The target is the B5 domain of the phenylalanine--tRNA ligase beta subunit from Streptococcus thermophilus.

Target sequence: TEPVQVSTSLDYVNVRLGTELTFADIEDVFAKLGFGLTGDADRFTVSVPRRRWDISIQADLVEEIARIYGYEKLPT

Starting antibody Fv: VH: QITLKESGPTLVKPTQTLTLTCTFSGFSLSTGGIEVSWIRQPPGKALEWLASIIVFDRKAYNPSLKSRLTVTKDTSKNQVVLTMTNMDPVDTATYYCARMDNNALAYWGQGTLVTVSS VL: DIQMTQSPSSLSTSVGDRVTITCRASQDVKFFLAWYQQKPGKAPKLLIYDADKLQSGVASRFSGSGSGTDFTFTISSLQPEDVATYFCQQSLSLPTTFGQGTKLEIK

Predicted starting complex, target first:
Amino acid sequence: TEPVQVSTSLDYVNVRLGTELTFADIEDVFAKLGFGLTGDADRFTVSVPRRRWDISIQADLVEEIARIYGYEKLPT
Amino acid sequence: QITLKESGPTLVKPTQTLTLTCTFSGFSLSTGGIEVSWIRQPPGKALEWLASIIVFDRKAYNPSLKSRLTVTKDTSKNQVVLTMTNMDPVDTATYYCARMDNNALAYWGQGTLVTVSS
Amino acid sequence: DIQMTQSPSSLSTSVGDRVTITCRASQDVKFFLAWYQQKPGKAPKLLIYDADKLQSGVASRFSGSGSGTDFTFTISSLQPEDVATYFCQQSLSLPTTFGQGTKLEIK
């Protein structure tokens, strides 16, 4: 089956997480997950393998970014 | 399929506390990362965002109303609850709950009109 | 807070006409712009998300364009059932904010 495509922006991620991640951080996260990534900081699209049925919306991407980046690094 | 329904009193006296419940069907609130919002619309006026539950169950509130609002989630009942204190006649509005999908509020409840009057 | 300003505030036009409504954000909202239709006594209905994407089940005569701060909503050929108030919303920042609305009527 075809991978799910989910899009967001760096600003959206940083607003929701209260962080100052860079686009390089985003690239590193999805490289570690082995997910496809296209686009740039203003709009990037992640190709999510169907085996990750738990990732289908933008909020799921934000959660995965936080998990891989490190929950302990997030502001309180 | 996915539906939302607001419930609570339709008439409230000034100074009383309003409690509204949004009940979800076709979807479980135990699923992480789902953004749910409360939004009101005074008669004939623009929509105004009140509060949201966002990623990691963080709560966000409209700064102008922050001291009066509390939003909570009860996953066992599949409900989100809004509490608004010290109600005033200017708070008369239709209150909606809505769920975000694709960066937009794709699912709305039917709304409940709350009138604040002596 | 990001203010959303719509233009015009009201519009009266004929069946079959092209309708254009604009929305301007006070700050860059990237592509996080939605358009809604609201009929009297009903909840808003999502028409366009991510500035230019048509919501499932929405007629193809509705479209959106733009990015950043300037956005346009278009009805290619107005139908009688399109009489409603239309408004935009930015969903990038909290508080999420809405335009004041454009009341569309048929003359």

All structures and binding outcomes here are computed predictions, and none comes from an experiment.

## Candidate 1: heavy V55Y, light F32R

With each chain numbered sequentially, heavy V55Y replaces a valine resting against target Arg16, Val62 and Glu63, and light F32R replaces a ring against target Thr8, Ser9 and Tyr12. The candidate is predicted to bind far worse than the starting design, which remains the reference, the best design so far. No reliable pose emerges. Crowding by tyrosine or burial of arginine's charge could be responsible.

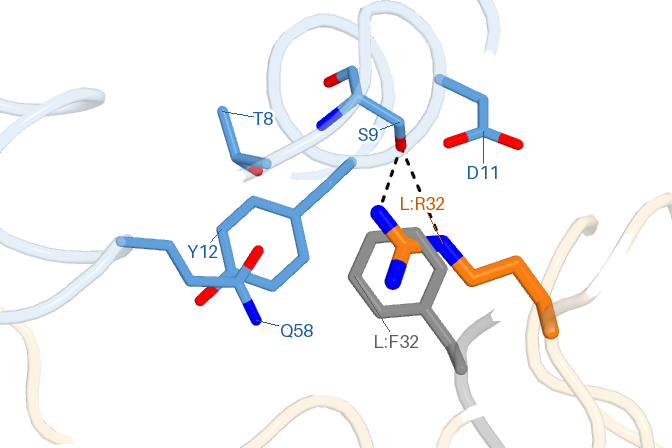
Light F32R is shown with the old side chain gray, the new one orange, and target Thr8, Ser9, Tyr12 and their neighbours blue. These views use one predicted model apiece and draw its polar contacts as dashes; only those that persist from model to model count as bonds in the text.

## Candidate 2: light F31M

Light F31M puts a flexible methionine where a CDR-L1 ring meets target Thr8 and Arg43. This swap alone is predicted to be very damaging and is dropped. The binder cannot be placed with confidence, but hydrophobicity alone seems insufficient here. A flat ring may suit the arginine better.

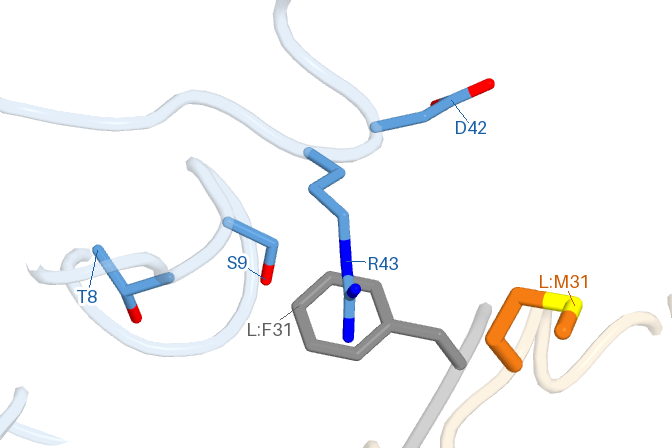
Light F31M appears beside target Thr8, Ser9, Asp42 and Arg43.

## Candidate 3: light L92W

Light L92W enlarges a CDR-L3 leucine that lies against target Asp11 and Tyr12 and hydrogen bonds through its backbone to target Arg16. The result is expected to be a much weaker binder, so leucine stays. The pose is uncertain, though the indole may simply be too large for this space.

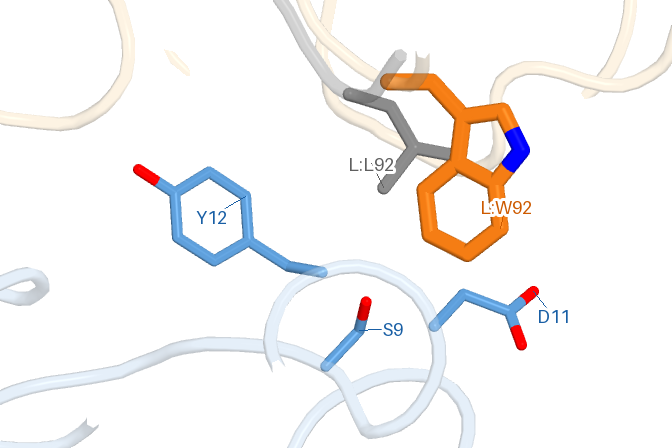
Light L92W is overlaid on the reference pose near target Ser9, Asp11 and Tyr12.

## Candidate 4: heavy T31G, light K53T

Heavy T31G changes a residue with no consistent target contact, while light K53T removes a positive charge near target Arg43. The pair is predicted to bind worse and is set aside. Neither new residue engages the target, and the backbone of light Ser91 loses its hydrogen bond to target Arg16. Any relief from repulsion is apparently outweighed, perhaps because glycine loosens CDR-H1.

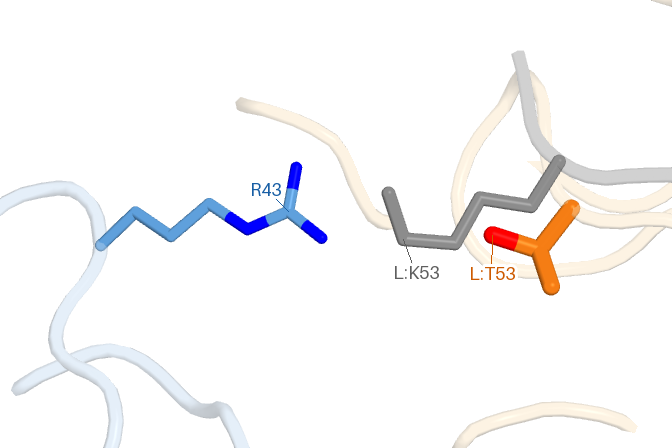
Light K53T is drawn with target Arg43.

## Candidate 5: heavy N103D, light L92V

Heavy N103D turns an amide that hydrogen bonds to target Gln58 into an acid. Light L92V shortens the leucine against target Asp11 and Tyr12. Together they are predicted to be very damaging, and the reference stands. Without a dependable pose, the cause is open: aspartate cannot donate a side-chain hydrogen bond, and valine may fall short of the surface.

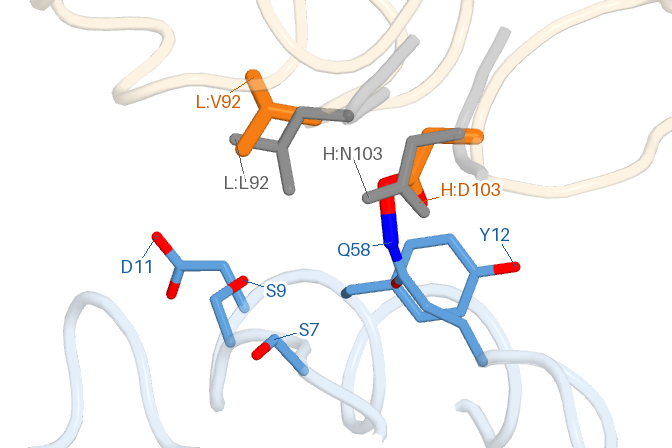
Light L92V and heavy N103D are shown with target Asp11, Tyr12 and Gln58.

## Candidate 6: heavy I34F, light L92V

Light L92V again trims the side chain on target Asp11 and Tyr12, now alongside heavy I34F at a position with no stable target contact. This candidate is expected to be a weaker binder and is not kept. Its pose is also unresolved. The shared valine is a natural suspect, although it is never tested alone.

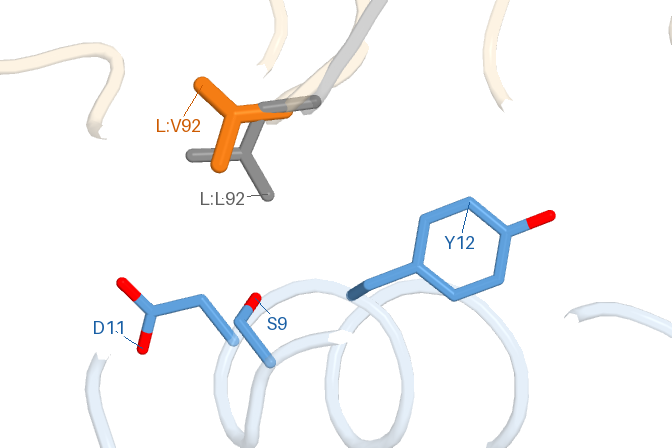
Light L92V sits near target Ser9, Asp11 and Tyr12.

## Candidate 7: light F32H

Light F32H exchanges the ring on target Thr8, Ser9 and Tyr12 for a smaller, polar one. It is predicted to bind better and becomes the reference. Histidine preserves that packing and adds hydrogen bonds to target Ser9 and Gln58. Heavy Asn103 now rests against Gln58 instead of bonding to it, and light Phe31 reaches target Ser7. This patch likely rewards a ring that also satisfies its polar groups.

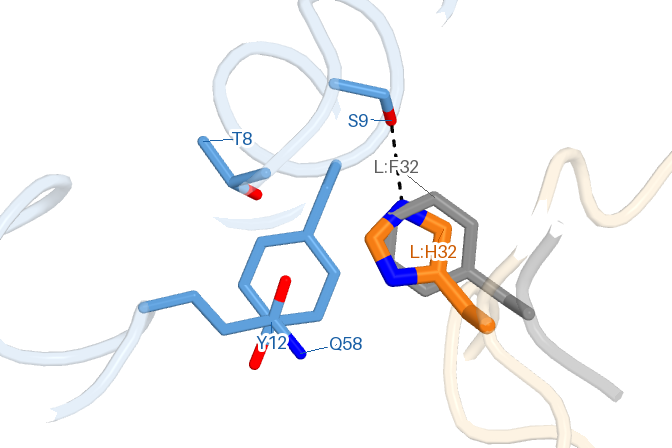
Light F32H is seen among target Thr8, Ser9, Tyr12 and Gln58.

## Candidate 8: light K30N

Light K30N neutralizes a lysine that forms salt bridges with target Asp11 and Asp42. The swap is predicted to be damaging, so lysine is retained. Asparagine manages only a hydrogen bond to Asp11. Heavy Arg58 gains a salt bridge to target Glu63, but packing against target Ser7, Ser9 and Tyr71 thins. The acidic pair seems to need a long, positive side chain.

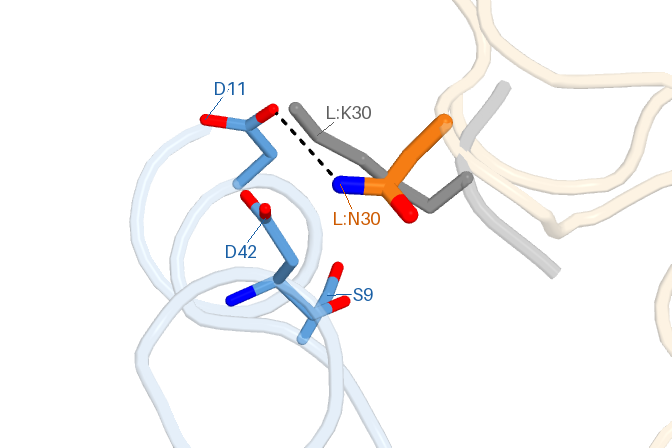
Light K30N is pictured with target Ser9, Asp11 and Asp42.

## Candidate 9: light F31T

Light F31T substitutes a small polar residue for the ring covering target Ser7, Thr8 and Arg43. A much weaker binder is expected, and the reference holds. Threonine makes no lasting contact, and neighbouring light His32 loses its packing against target Ser9 and Tyr12. Together with the methionine result, this suggests that the phenyl ring both covers the target and positions CDR-L1.

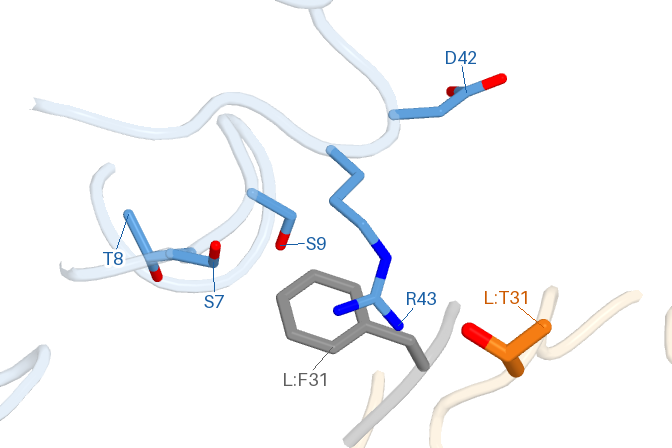
Light F31T is displayed near target Ser7, Thr8 and Arg43.

## Candidate 10: light D50N

Light D50N removes the charge from a CDR-L2 aspartate that only grazes target Arg43. The swap is predicted to be tolerated, with binding about unchanged, and is not carried forward. Asparagine forms a hydrogen bond to target Gln58, which may merely offset a lost attraction to the arginine.

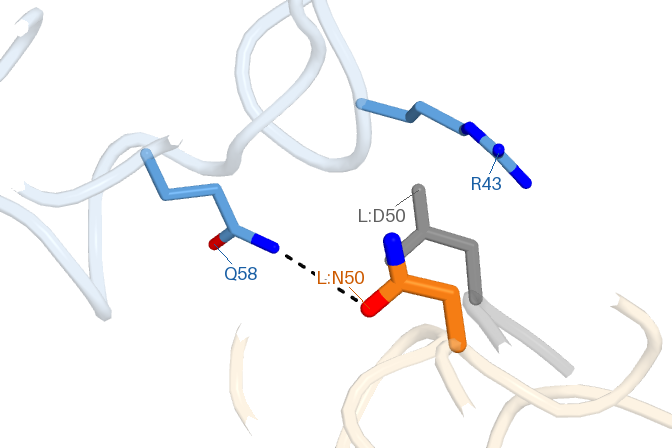
Light D50N is shown with target Arg43 and Gln58.

## Candidate 11: heavy D101M, light P95S

Heavy D101M replaces a CDR-H3 acid that brushes target Ile57, and light P95S replaces a proline with no regular target contact. The combination is predicted to be advantageous, and both swaps enter the reference. Methionine still only brushes Ile57 and serine does not engage the target, so the contacts do not explain the gain.

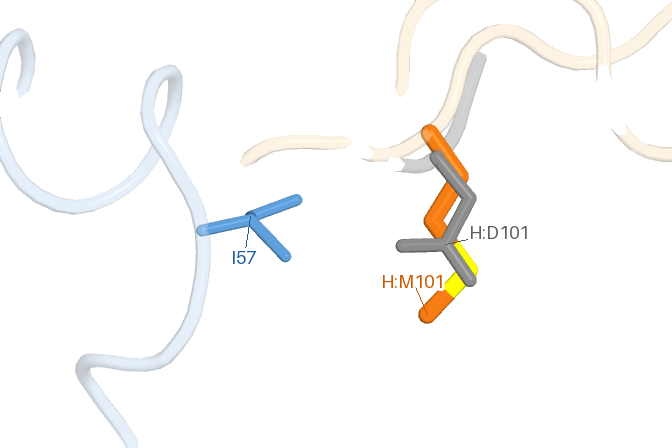
Heavy D101M appears beside target Ile57, with the previous binder overlaid on the new pose.

## Candidate 12: light L92W, light L94Y

Light L92W enlarges the leucine on target Asp11 and Tyr12, and light L94Y enlarges the one on target Val15 and Arg16. The candidate is predicted to bind far worse, and both leucines stay. Tryptophan keeps the backbone bond to Arg16 but shifts to Val15, while tyrosine touches only Arg16. Light Ser91 loses its bond to that arginine. The larger rings probably displace CDR-L3, consistent with light L92W alone.

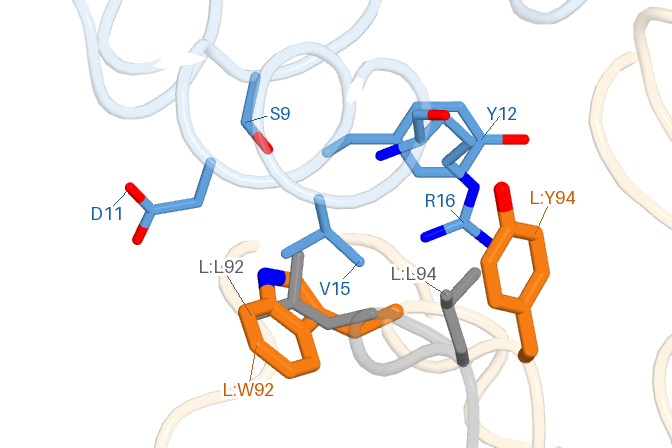
Light L92W and L94Y are drawn with target Asp11, Tyr12, Val15 and Arg16.

## Candidate 13: heavy M101V, light F31P, light H32I

Heavy M101V shortens the residue skimming target Ile57. Light F31P removes the ring on target Thr8 and Arg43, and light H32I removes the histidine that bonds to target Ser9 and leans on Tyr12. This set is expected to give a far weaker binder and is discarded. None of the new residues holds a target contact, and light Ser91 again loses target Arg16. Stripping both CDR-L1 rings is the likeliest cause, though the swaps are not separated.

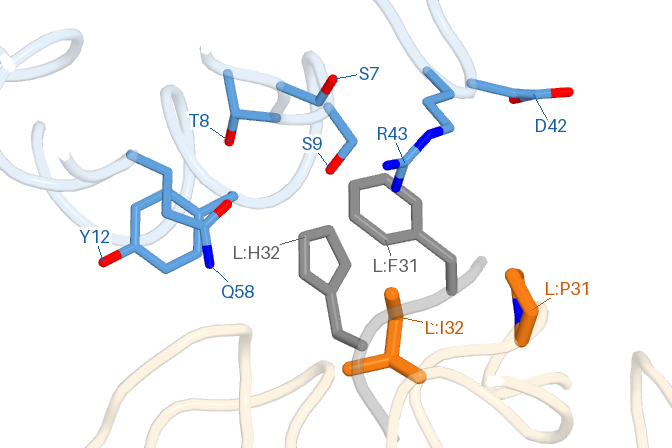
Light F31P and H32I are viewed with target Thr8, Ser9, Tyr12 and Arg43.

## Candidate 14: light H32F

Light H32F restores the original phenylalanine where histidine contacts target Ser9 and Tyr12. The reversal is predicted to bind worse, so histidine remains. The phenyl ring lies against target Asp11 instead, with no bond to Ser9, and light Lys30 loses its salt bridge to target Asp42. This supports the idea that histidine's hydrogen bonding aligns the loop.

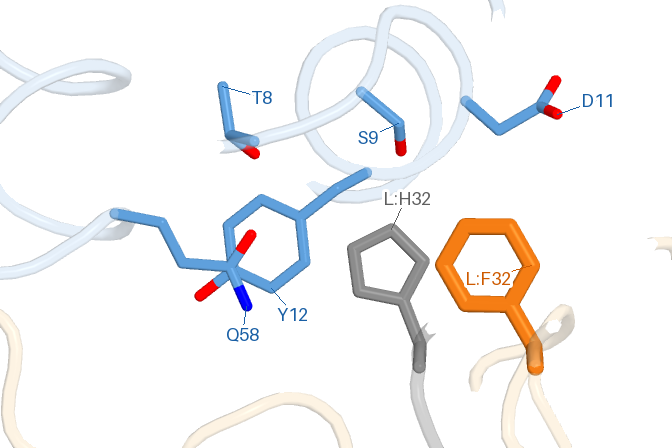
Light H32F is shown near target Ser9, Asp11, Tyr12 and Gln58.

## Candidate 15: heavy G32K, E35F and M101D

Heavy G32K adds a side chain where glycine scarcely reaches target Asp60 and Glu63. Heavy E35F gives up a salt bridge to target Arg16, and heavy M101D restores aspartate at the edge of target Ile57. The candidate is expected to be a stronger binder and takes over as the reference.

The new lysine forms a salt bridge with Glu63, which loses its bond to the heavy Gly33 backbone. The phenylalanine covers target Ile57 and Ala59, the aspartate stays peripheral, and heavy Val55 regains target Arg16. Charge pairing and nonpolar packing plausibly outweigh the lost interactions, but no single swap can be credited.

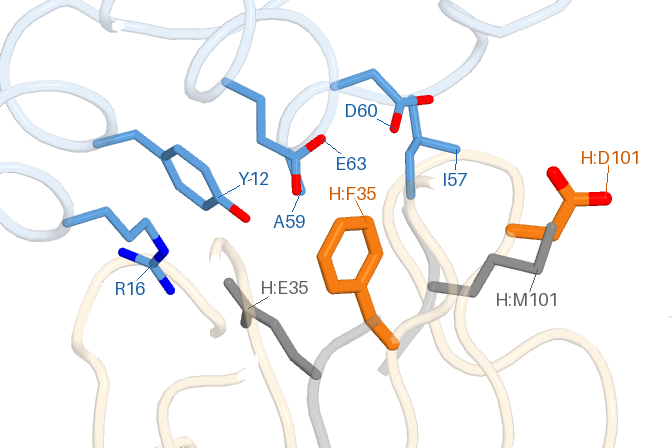
Heavy E35F and M101D are pictured with target Arg16, Ile57, Ala59 and Glu63.

## Candidate 16: light L94F

Light L94F puts a ring in place of the leucine against target Val15 and Arg16. It is predicted to bind worse and is not adopted. Phenylalanine touches the same residues, but heavy Val55 loses contact with Arg16. The added bulk may nudge an arginine that both chains share.

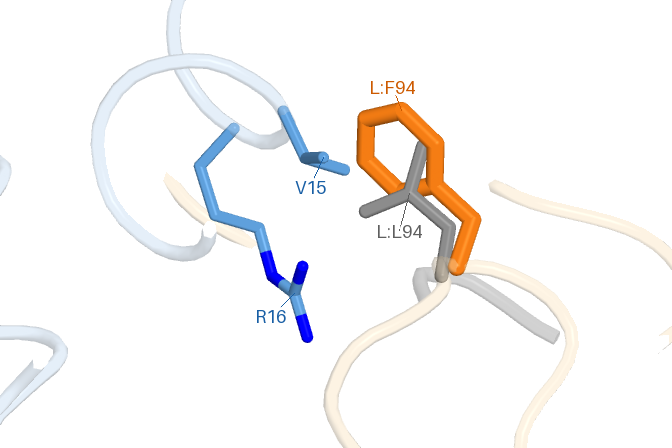
Light L94F is seen beside target Val15 and Arg16.

## The resulting design

Candidate 15 is the best overall and is predicted to bind far better than the start, with a confidently modelled interface. It carries heavy G32K and E35F with light F32H and P95S.

Final sequence: VH: QITLKESGPTLVKPTQTLTLTCTFSGFSLSTKGIFVSWIRQPPGKALEWLASIIVFDRKAYNPSLKSRLTVTKDTSKNQVVLTMTNMDPVDTATYYCARMDNNALAYWGQGTLVTVSS VL: DIQMTQSPSSLSTSVGDRVTITCRASQDVKFHLAWYQQKPGKAPKLLIYDADKLQSGVASRFSGSGSGTDFTFTISSLQPEDVATYFCQQSLSLSTTFGQGTKLEIK

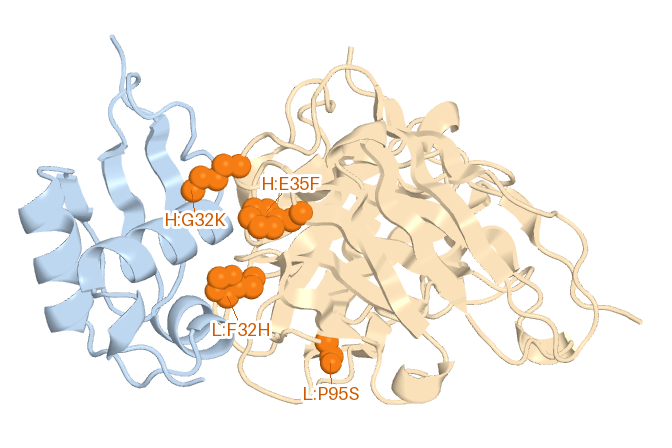
The whole final complex shows the target in pale blue, the binder in pale orange, and side chains changed from the start as orange spheres.

## What this target wants

On the light chain, the predictions favor a positive Lys30 between target Asp11 and Asp42, an aromatic Phe31 over target Thr8 and Arg43, and a polar ring, His32, bonding to target Ser9 and Gln58. Leucine is preferred at light 92 and 94, along the target helix from Asp11 to Arg16. That arginine is held by the light Ser91 and Leu92 backbones, while heavy Arg58 bonds to its backbone.

On the heavy chain, the favored combination places a positive Lys32 at target Glu63 and a nonpolar Phe35 on target Ile57 and Ala59. Heavy Val55 and Phe56 supply hydrophobic packing around target Leu17, Val62 and Ala66, and heavy Asn103 bonds to the target Gln58 backbone, though none of these is tested alone.

The predictions argue against aromatic bulk at light 92 or 94, loss of either CDR-L1 ring, and neutralizing light Lys30. An added hydrogen bond or a removed charge repulsion does not guarantee better predicted binding, so each swap needs checking for its effect on neighbouring contacts, especially around target Arg16.